Student: The target is transthyretin, the thyroid hormone carrier. Its sequence is: MVKILDAVKGTPAAAVALKLSKKGINGEWTHVANGVTDVTGEVDNLITEQQFPAGVYRVDFDTKAYWEAQGSTPFHEMADVVFEAHGGGHRHYTLALLLSPYSYTTTAVVSTHQ

The starting design is an 84-residue minibinder: GEERVLEAPLPEALEFLERLIRELARRFDADSTHEIEYLRELFRGRSGRAVFRLYRDGDYLIITIEFRDGDTTIIVTFVLNRRQ

The two are predicted to dock like this:
């Protein structure tokens, strides 16, 4: 699950584009999925939580477009999160991005109880 | 760039990050309340030790707090870059 919050407003960040990639054997990033956050700041069905192949993943967020739509000068071109997924299903990955005018904060929560 | 890694009690690692967030918010005339509330809620009821990482290269600063609690791993990464 992916969730994006606007830390300035304290609200979900809607309409943020993102791209999920997986690291290949040769260290190159291979495209897996795209998504856009809805009005709750979430992306549904980016990848199934129950069947998540093991590997290293990266999510790239187009935060520049978000800030420009707000009429603000962006601090960053983009934000990213790199995390490792383990095979074997029943693991849940929650990624959150907190956007602020001076920085961004990412969180990754991996749980085996879902 | 320069990297520092240490293991610290979770409250101390969080307090350091929260103080930095408040200072930067003050410098940029911005509201830090929502970010700090999110971080506090994320770790509510959790105790123990965390791995704190600080990476700095000029105007580029990354702070990572990694915390493990049985079946849950929480990694928080704060990124500040005044130039992109």
């Amino acid at each position: 699950m992916v969730k994006i919050l606007d830390a300035v407003k304290g609200t979900p960040a809607a309409a943020v584009a993102l791209k999920l990639s997986k690291k290949g054997i040769n260290g190159e990033w291979t495209h897996v999925a795209n998504g856009v956050t809805d009005v709750t700041g979430e992306v549904d069905n980016l990848i199934t939580e129950q069947q998540f192949p093991a590997g290293v993943y990266r999510v790239d967020f187009d935060t520049k477009a978000y800030w420009e739509a707000q009429g603000s000068t962006p601090f960053h071109e983009m934000a990213d999160v790199v995390f490792e997924a383990h095979g074997g299903g029943h693991r849940h990955y929650t990624l959150a991005l907190l956007l602020s005018p001076y920085s961004y904060t990412t969180t990754a929560v991996v749980s085996t109880h879902q | 760039g320069e990297e520092r890694v240490l293991e610290a009690p979770l409250p101390e690692a969080l307090e350091f990050l929260e103080r930095l967030i408040r200072e930067l918010a003050r410098r940029f005339d911005a509201d830090s309340t929502h970010e700090i509330e999110y971080l506090r809620e994320l770790f509510r009821g959790r105790s123990g030790r965390a791995v704190f990482r600080l990476y700095r290269d000029g105007d580029y600063l990354i702070i990572t707090i990694e915390f493990r609690d049985g079946d849950t791993t929480i990694i928080v990464t704060f990124v500040l870059n005044r130039r992109q």

Where does it sit?

Tutor: Along an exposed strand edge. The binder's fourth strand makes backbone hydrogen bonds with the target from Tyr104 to Thr112. Its second helix covers target Leu5, Ala7 and Leu98, and its first meets target Tyr102. All structures and outcomes here are computed, not measured.

Student: Do Thr72Ile, Thr77Tyr and Asn81Leu together tend to improve or spoil binding?

Tutor: They are predicted to spoil it. In the starting design, our template, Thr77 pairs with target Thr106, while Thr72 and Asn81 only graze the target. The mutant has no reliable pose, so the cause is unclear.

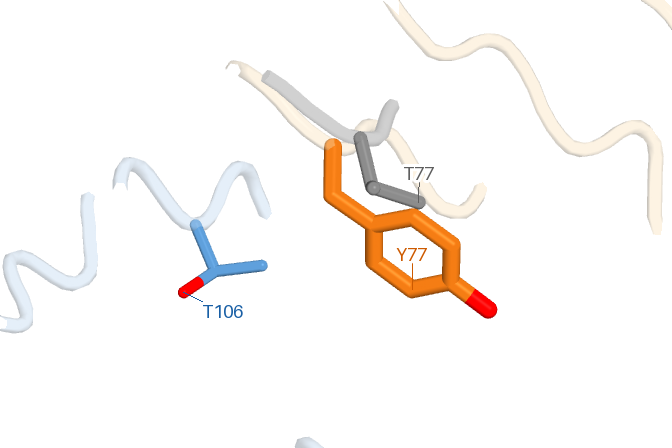
Thr77Tyr beside target Thr106, with the old side chain gray, the new orange and the target's residues blue. In every panel, a dashed line is a polar contact in that particular model; a bond that most other predictions lack is treated as absent in the text.

Student: Is the Ile75Val, Val79Ile mutant predicted to be the better binder?

Tutor: No, predicted comparable. Both strand positions keep their backbone bonds to target Ala108 and Tyr104, as suits conservative changes. Binder Leu80 gains target Tyr102, while Asp71 loses its bond to target Thr112.

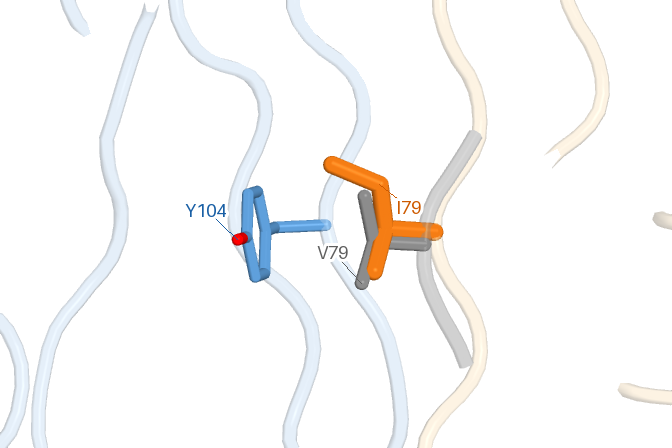
Val79Ile beside target Tyr104.

Student: Would you expect Tyr38Thr with Ile74Phe to help engagement?

Tutor: No, it should hinder it greatly. Helix residue Tyr38 covers target Leu5 and Leu98 and hydrogen-bonds to Thr107, while binder Ile74 meets target Val109. The mutant cannot be placed confidently; threonine may be too short, or phenylalanine too bulky.

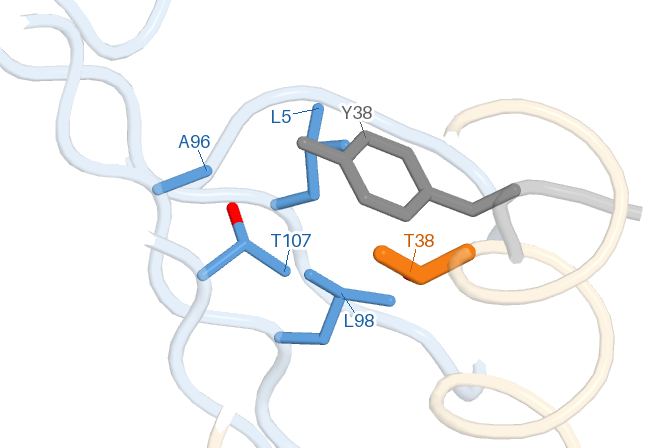
Tyr38Thr laid onto the template's pose, near target Leu5, Leu98 and Thr107.

Student: Where does Val79His with Asn81Arg stand relative to the template?

Tutor: Level with it, as modelled. His79 adds a hydrogen bond to target Tyr104, and Arg81 rests against target Phe75. Binder Tyr38 loses its bond to target Thr107, perhaps offsetting the gains.

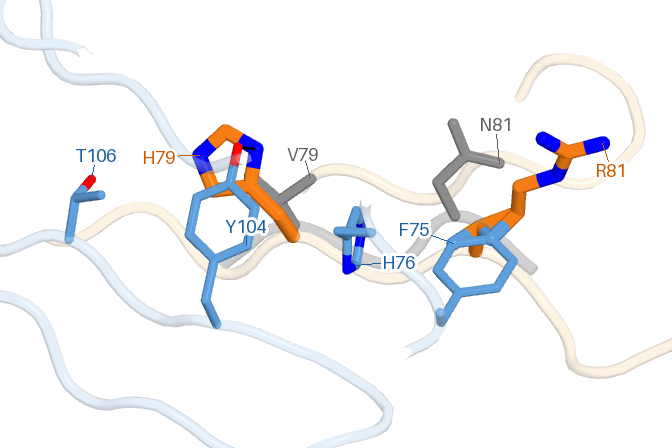
Val79His and Asn81Arg near target Phe75, His76 and Tyr104.

Student: Is the effect of Asp71Ser with Ile75Tyr on affinity positive, negative or null?

Tutor: Null, by prediction. Loop position 71 holds target Thr112 through its backbone, which serine also supplies. Tyr75 adds contact with target Ala108 and Val110, without evident benefit.

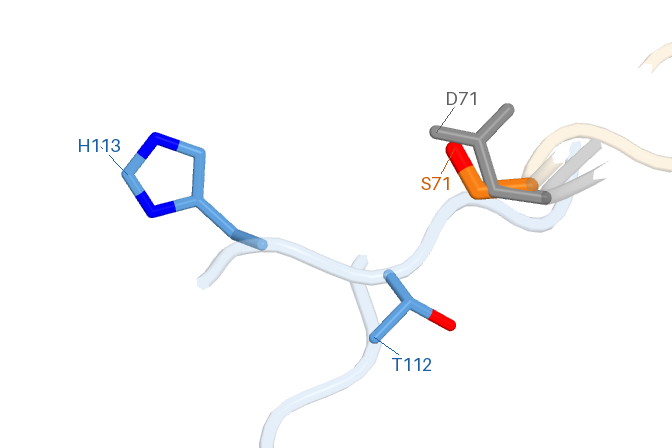
Asp71Ser beside target Thr112 and His113.

Student: True or false: Leu39Gly with Thr77Trp strengthens binding.

Tutor: False; predicted binding gets far weaker. In the template, Leu39 brushes target Thr105 and Thr77 pairs with target Thr106; the mutant has no trustworthy pose. Glycine may loosen the helix, and tryptophan may crowd the paired strands.

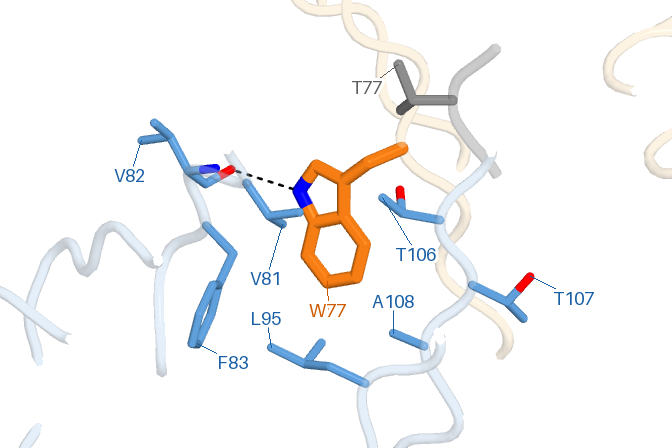
Thr77Trp among target Phe83, Leu95, Thr106 and Ala108.

Student: Does Ala25Ile with Phe78Tyr tend to improve or spoil binding?

Tutor: It seems to do neither in the model. Position 25, on the first helix, gives up a faint contact with target Tyr102. Tyr78 adds a hydrogen bond to target Ser103, but binder Tyr38 loses its own to target Thr107.

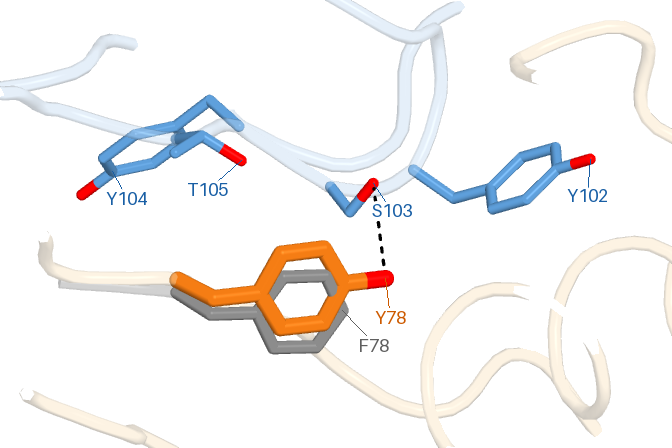
Phe78Tyr near target Ser103 and Thr105.

Student: Is the Phe28Asp, Glu35Ala mutant predicted to bind better?

Tutor: No, predicted worse. Phe28 normally lies against target Tyr102, while Glu35 touches target Leu98 and hydrogen-bonds to Thr105. Losing either the ring or the polar reach could matter, but the mutant's placement is uncertain.

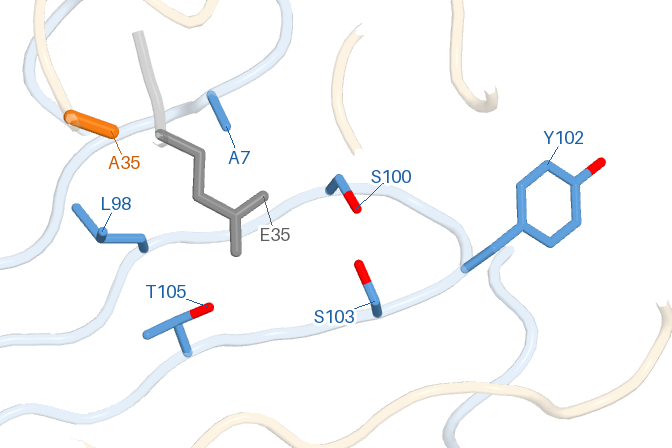
Glu35Ala near target Leu98, Ser100 and Thr105.

Student: Would you expect Thr72Val with Asn81Tyr to help?

Tutor: No, predicted engagement seems unaffected. Valine, like the similarly shaped threonine, only skims target Val109 to Ser111. Tyr81 settles against target Phe75, with no apparent advantage.

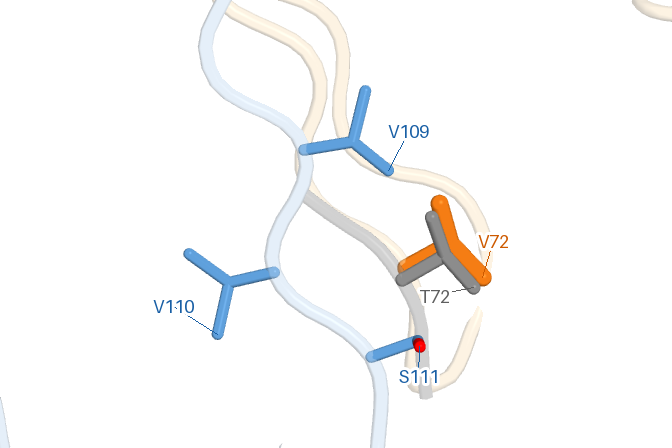
Thr72Val beside target Val109, Val110 and Ser111.

Student: Where does Ala25Asp with Ser32Leu stand?

Tutor: Far ahead in the predictions, and it becomes the template. Asp25 has no stable target contact, and loop residue Leu32 merely grazes target Ser103, so the effect may be indirect. Binder Glu35 now bonds to target Ser100, Asn81 bonds to target His76, and Phe78 moves from target Ser103 to Thr105. Binder Phe28 leaves target Tyr102, and Tyr38 loses its hydrogen bond. Neither change can be credited alone.

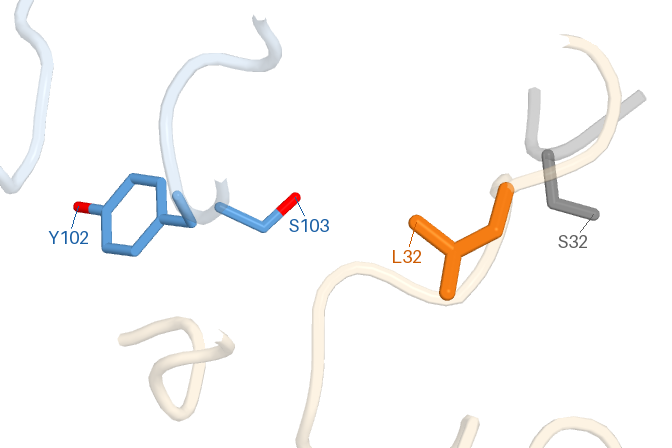
Ser32Leu near target Tyr102 and Ser103.

Student: Is the effect of Tyr38Pro with Leu80Phe positive, negative or null?

Tutor: Strongly negative, as computed. Tyr38 spans target Leu5, Ala96, Leu98 and Thr107; proline keeps only Leu98 and probably distorts the helix. Phe80 fits more closely against target Tyr102 and Ser103, but does not rescue the mutant.

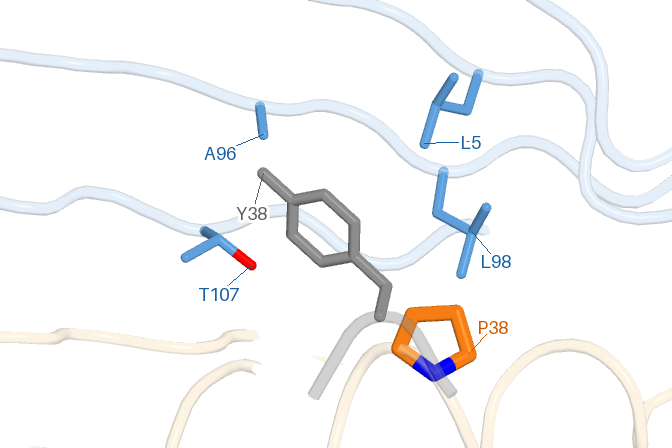
Tyr38Pro facing target Leu5, Ala96, Leu98 and Thr107.

Student: True or false: Glu35Lys with Asn81Ile strengthens binding.

Tutor: False; modelled binding gets weaker. Lys35 keeps glutamate's contacts and adds a bond to target Ser103. Ile81 still meets target Phe75 but loses the bonds to His76 and Tyr102. That loss may be responsible, though so may the charge reversal.

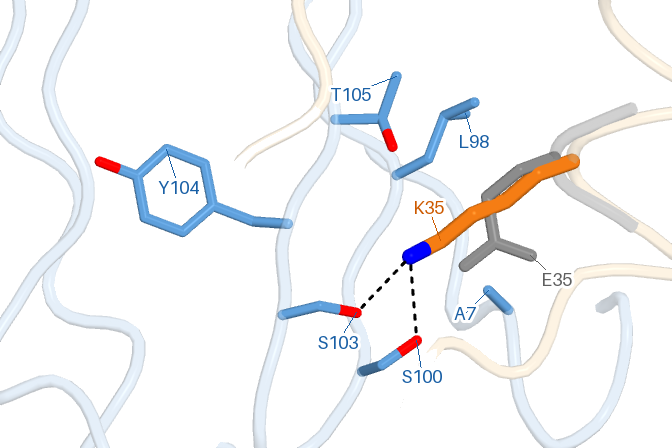
Glu35Lys near target Ala7, Leu98, Ser100 and Ser103.

Student: Does His34Arg with Tyr38Ser tend to improve or spoil binding?

Tutor: It is predicted to spoil it. On the second helix, Arg34 preserves histidine's contacts with target Ala7 and Gly10. Ser38 loses everything tyrosine touches, making it the likelier cause.

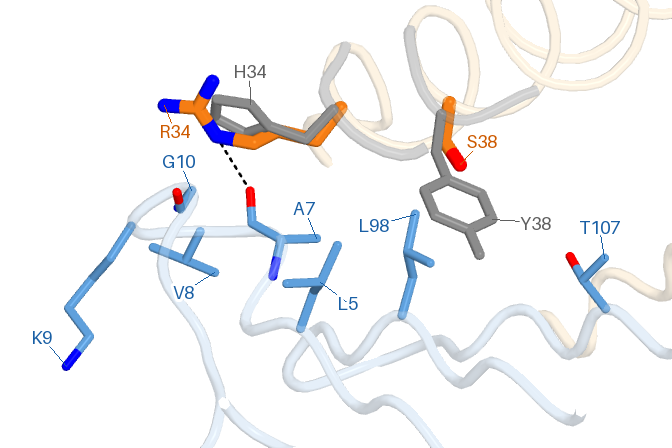
His34Arg and Tyr38Ser near target Leu5, Ala7, Gly10 and Leu98.

Student: Is the Ile74Val, Asn81Trp mutant predicted to be the better binder?

Tutor: No, predicted far worse. Val74 still touches target Val109. Trp81 lies against target Phe75 and Tyr102 and keeps the backbone pairing, but lacks the bond to His76. These differences hardly explain so large a drop.

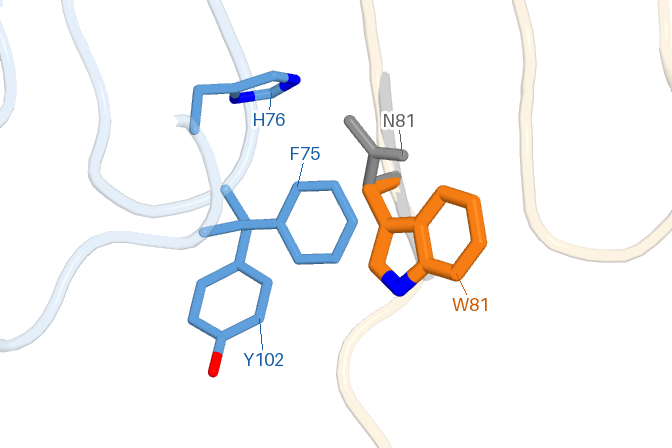
Asn81Trp among target Phe75, His76 and Tyr102.

Student: Would you expect Phe78Met with Val79His to help engagement?

Tutor: Yes, it is expected to help, and both changes enter the template. The partners stay the same: target Thr105 for position 78 and target Tyr104 for 79. Flexible methionine may fit better, or histidine may suit the tyrosine ring, although the earlier mutant containing His79 only comes out level.

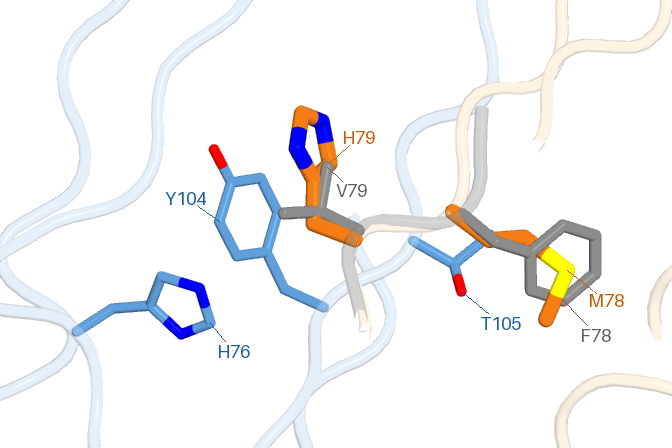
Val79His and Phe78Met near target His76, Tyr104 and Thr105.

Student: Where does the Tyr38Met, Leu42His, Asp71Leu mutant stand?

Tutor: Behind the template, by prediction. His42 still meets target Thr107, and Leu71 keeps the backbone bond to target Thr112. Met38 trades tyrosine's broad, largely nonpolar patch for target Thr105 alone, plausibly the main cost.

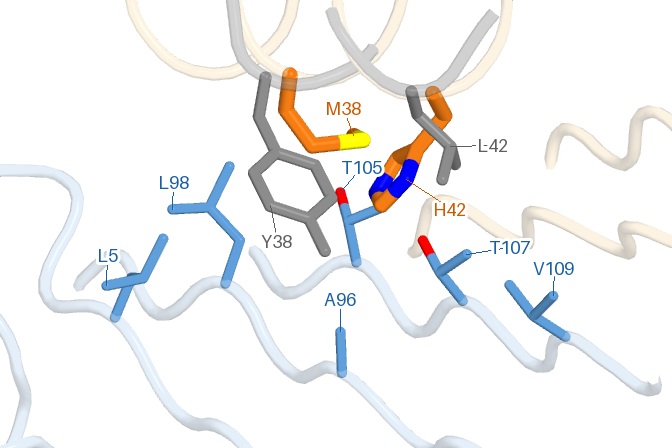
Tyr38Met and Leu42His near target Leu98, Thr105 and Thr107.

Student: Is the effect of His79Val with Arg83Ile on affinity positive, negative or null?

Tutor: Predicted negative, by a wide margin. Val79 keeps its contacts with target Tyr104, but loop position 83 lets go of target Tyr102. Binder Glu35 and Tyr38 also lose some packing. Either change could contribute.

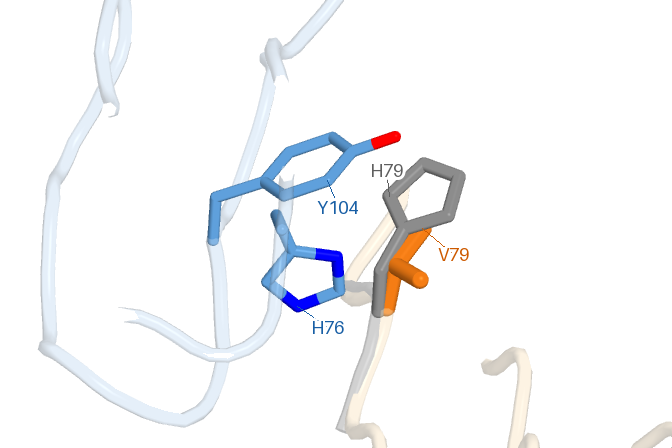
His79Val beside target His76 and Tyr104.

Student: True or false: Ala30Leu, His34Arg and Leu61Ala together strengthen binding.

Tutor: True, predicted binding improves, and this becomes the template. Loop residue Leu30 reaches target Tyr102, which alanine does not, offering the ring a nonpolar partner. Arg34 stays against target Ala7 and Gly10, its hydrogen bond moving from the backbone of Ala7 to Val8. Position 61, on the third strand, has no stable target contact either way. Binder Glu35 and Tyr38 gain bonds to target Ser103 and Thr107 respectively, while Asn81 loses its bond to target His76. Each change's share is unknown.

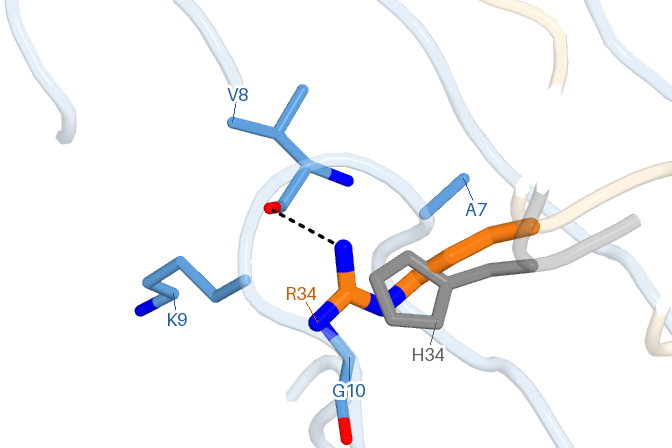
His34Arg beside target Ala7, Val8, Lys9 and Gly10.

Student: Does Leu30Tyr with Thr77Ser tend to improve or spoil binding?

Tutor: It tends to spoil it in the model. Tyr30 meets target Ser103 instead of Tyr102. Ser77 keeps the backbone bond to target Thr106 but lacks threonine's strand-favoring branch. Either difference might matter.

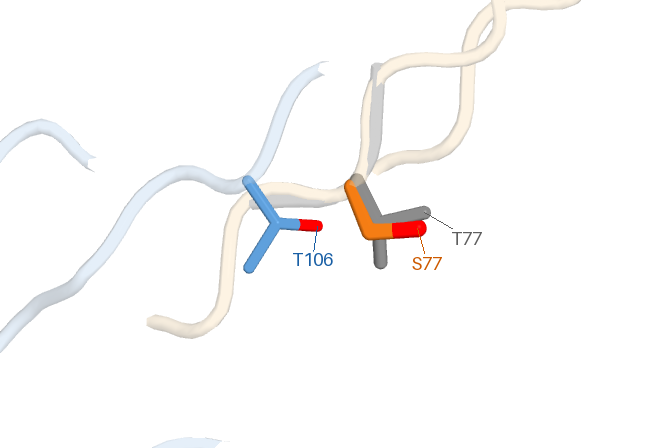
Thr77Ser beside target Thr106.

Student: Which design ranks best overall?

Tutor: The one carrying Ala25Asp, Ala30Leu, Ser32Leu, His34Arg, Leu61Ala, Phe78Met and Val79His. Its interface is confidently modelled, and it is predicted to bind far better than the start: GEERVLEAPLPEALEFLERLIRELDRRFDLDLTREIEYLRELFRGRSGRAVFRLYRDGDYAIITIEFRDGDTTIIVTMHLNRRQ

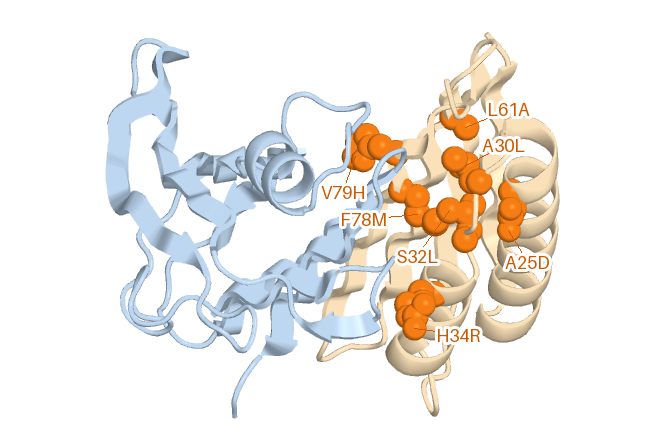
The final complex, with the target pale blue, the binder pale orange and side chains differing from the start as orange spheres.

Student: What does this target want from a binder?

Tutor: The predictions favor an unbroken run of backbone pairing, through binder positions 71, 73, 75, 77, 79 and 81, with the target from Thr112 back to Tyr102. Side chains at 71 and 75 seem tolerant. Nonpolar Ile74, Val76 and Met78 cover target Val109, Thr107 and Thr105, while His79 lies against target Tyr104.

On the binder's helix, they favor tyrosine at 38 over target Leu98 and Thr107, with Leu42 alongside, glutamate at 35 reaching target Ser100 and Ser103, and a hydrogen-bond donor at 34 for the target loop around Ala7. The best design also has leucine at 32, and meets target Tyr102 with Leu30 and Arg83.

They disfavor mutants that replace Tyr38 or Thr77, or put glycine or proline in the second helix. Position 81 initially accepts arginine or tyrosine, but once Asn81 forms hydrogen bonds, mutants replacing it fall behind. Since every mutant combines changes, these preferences for individual positions remain inferences.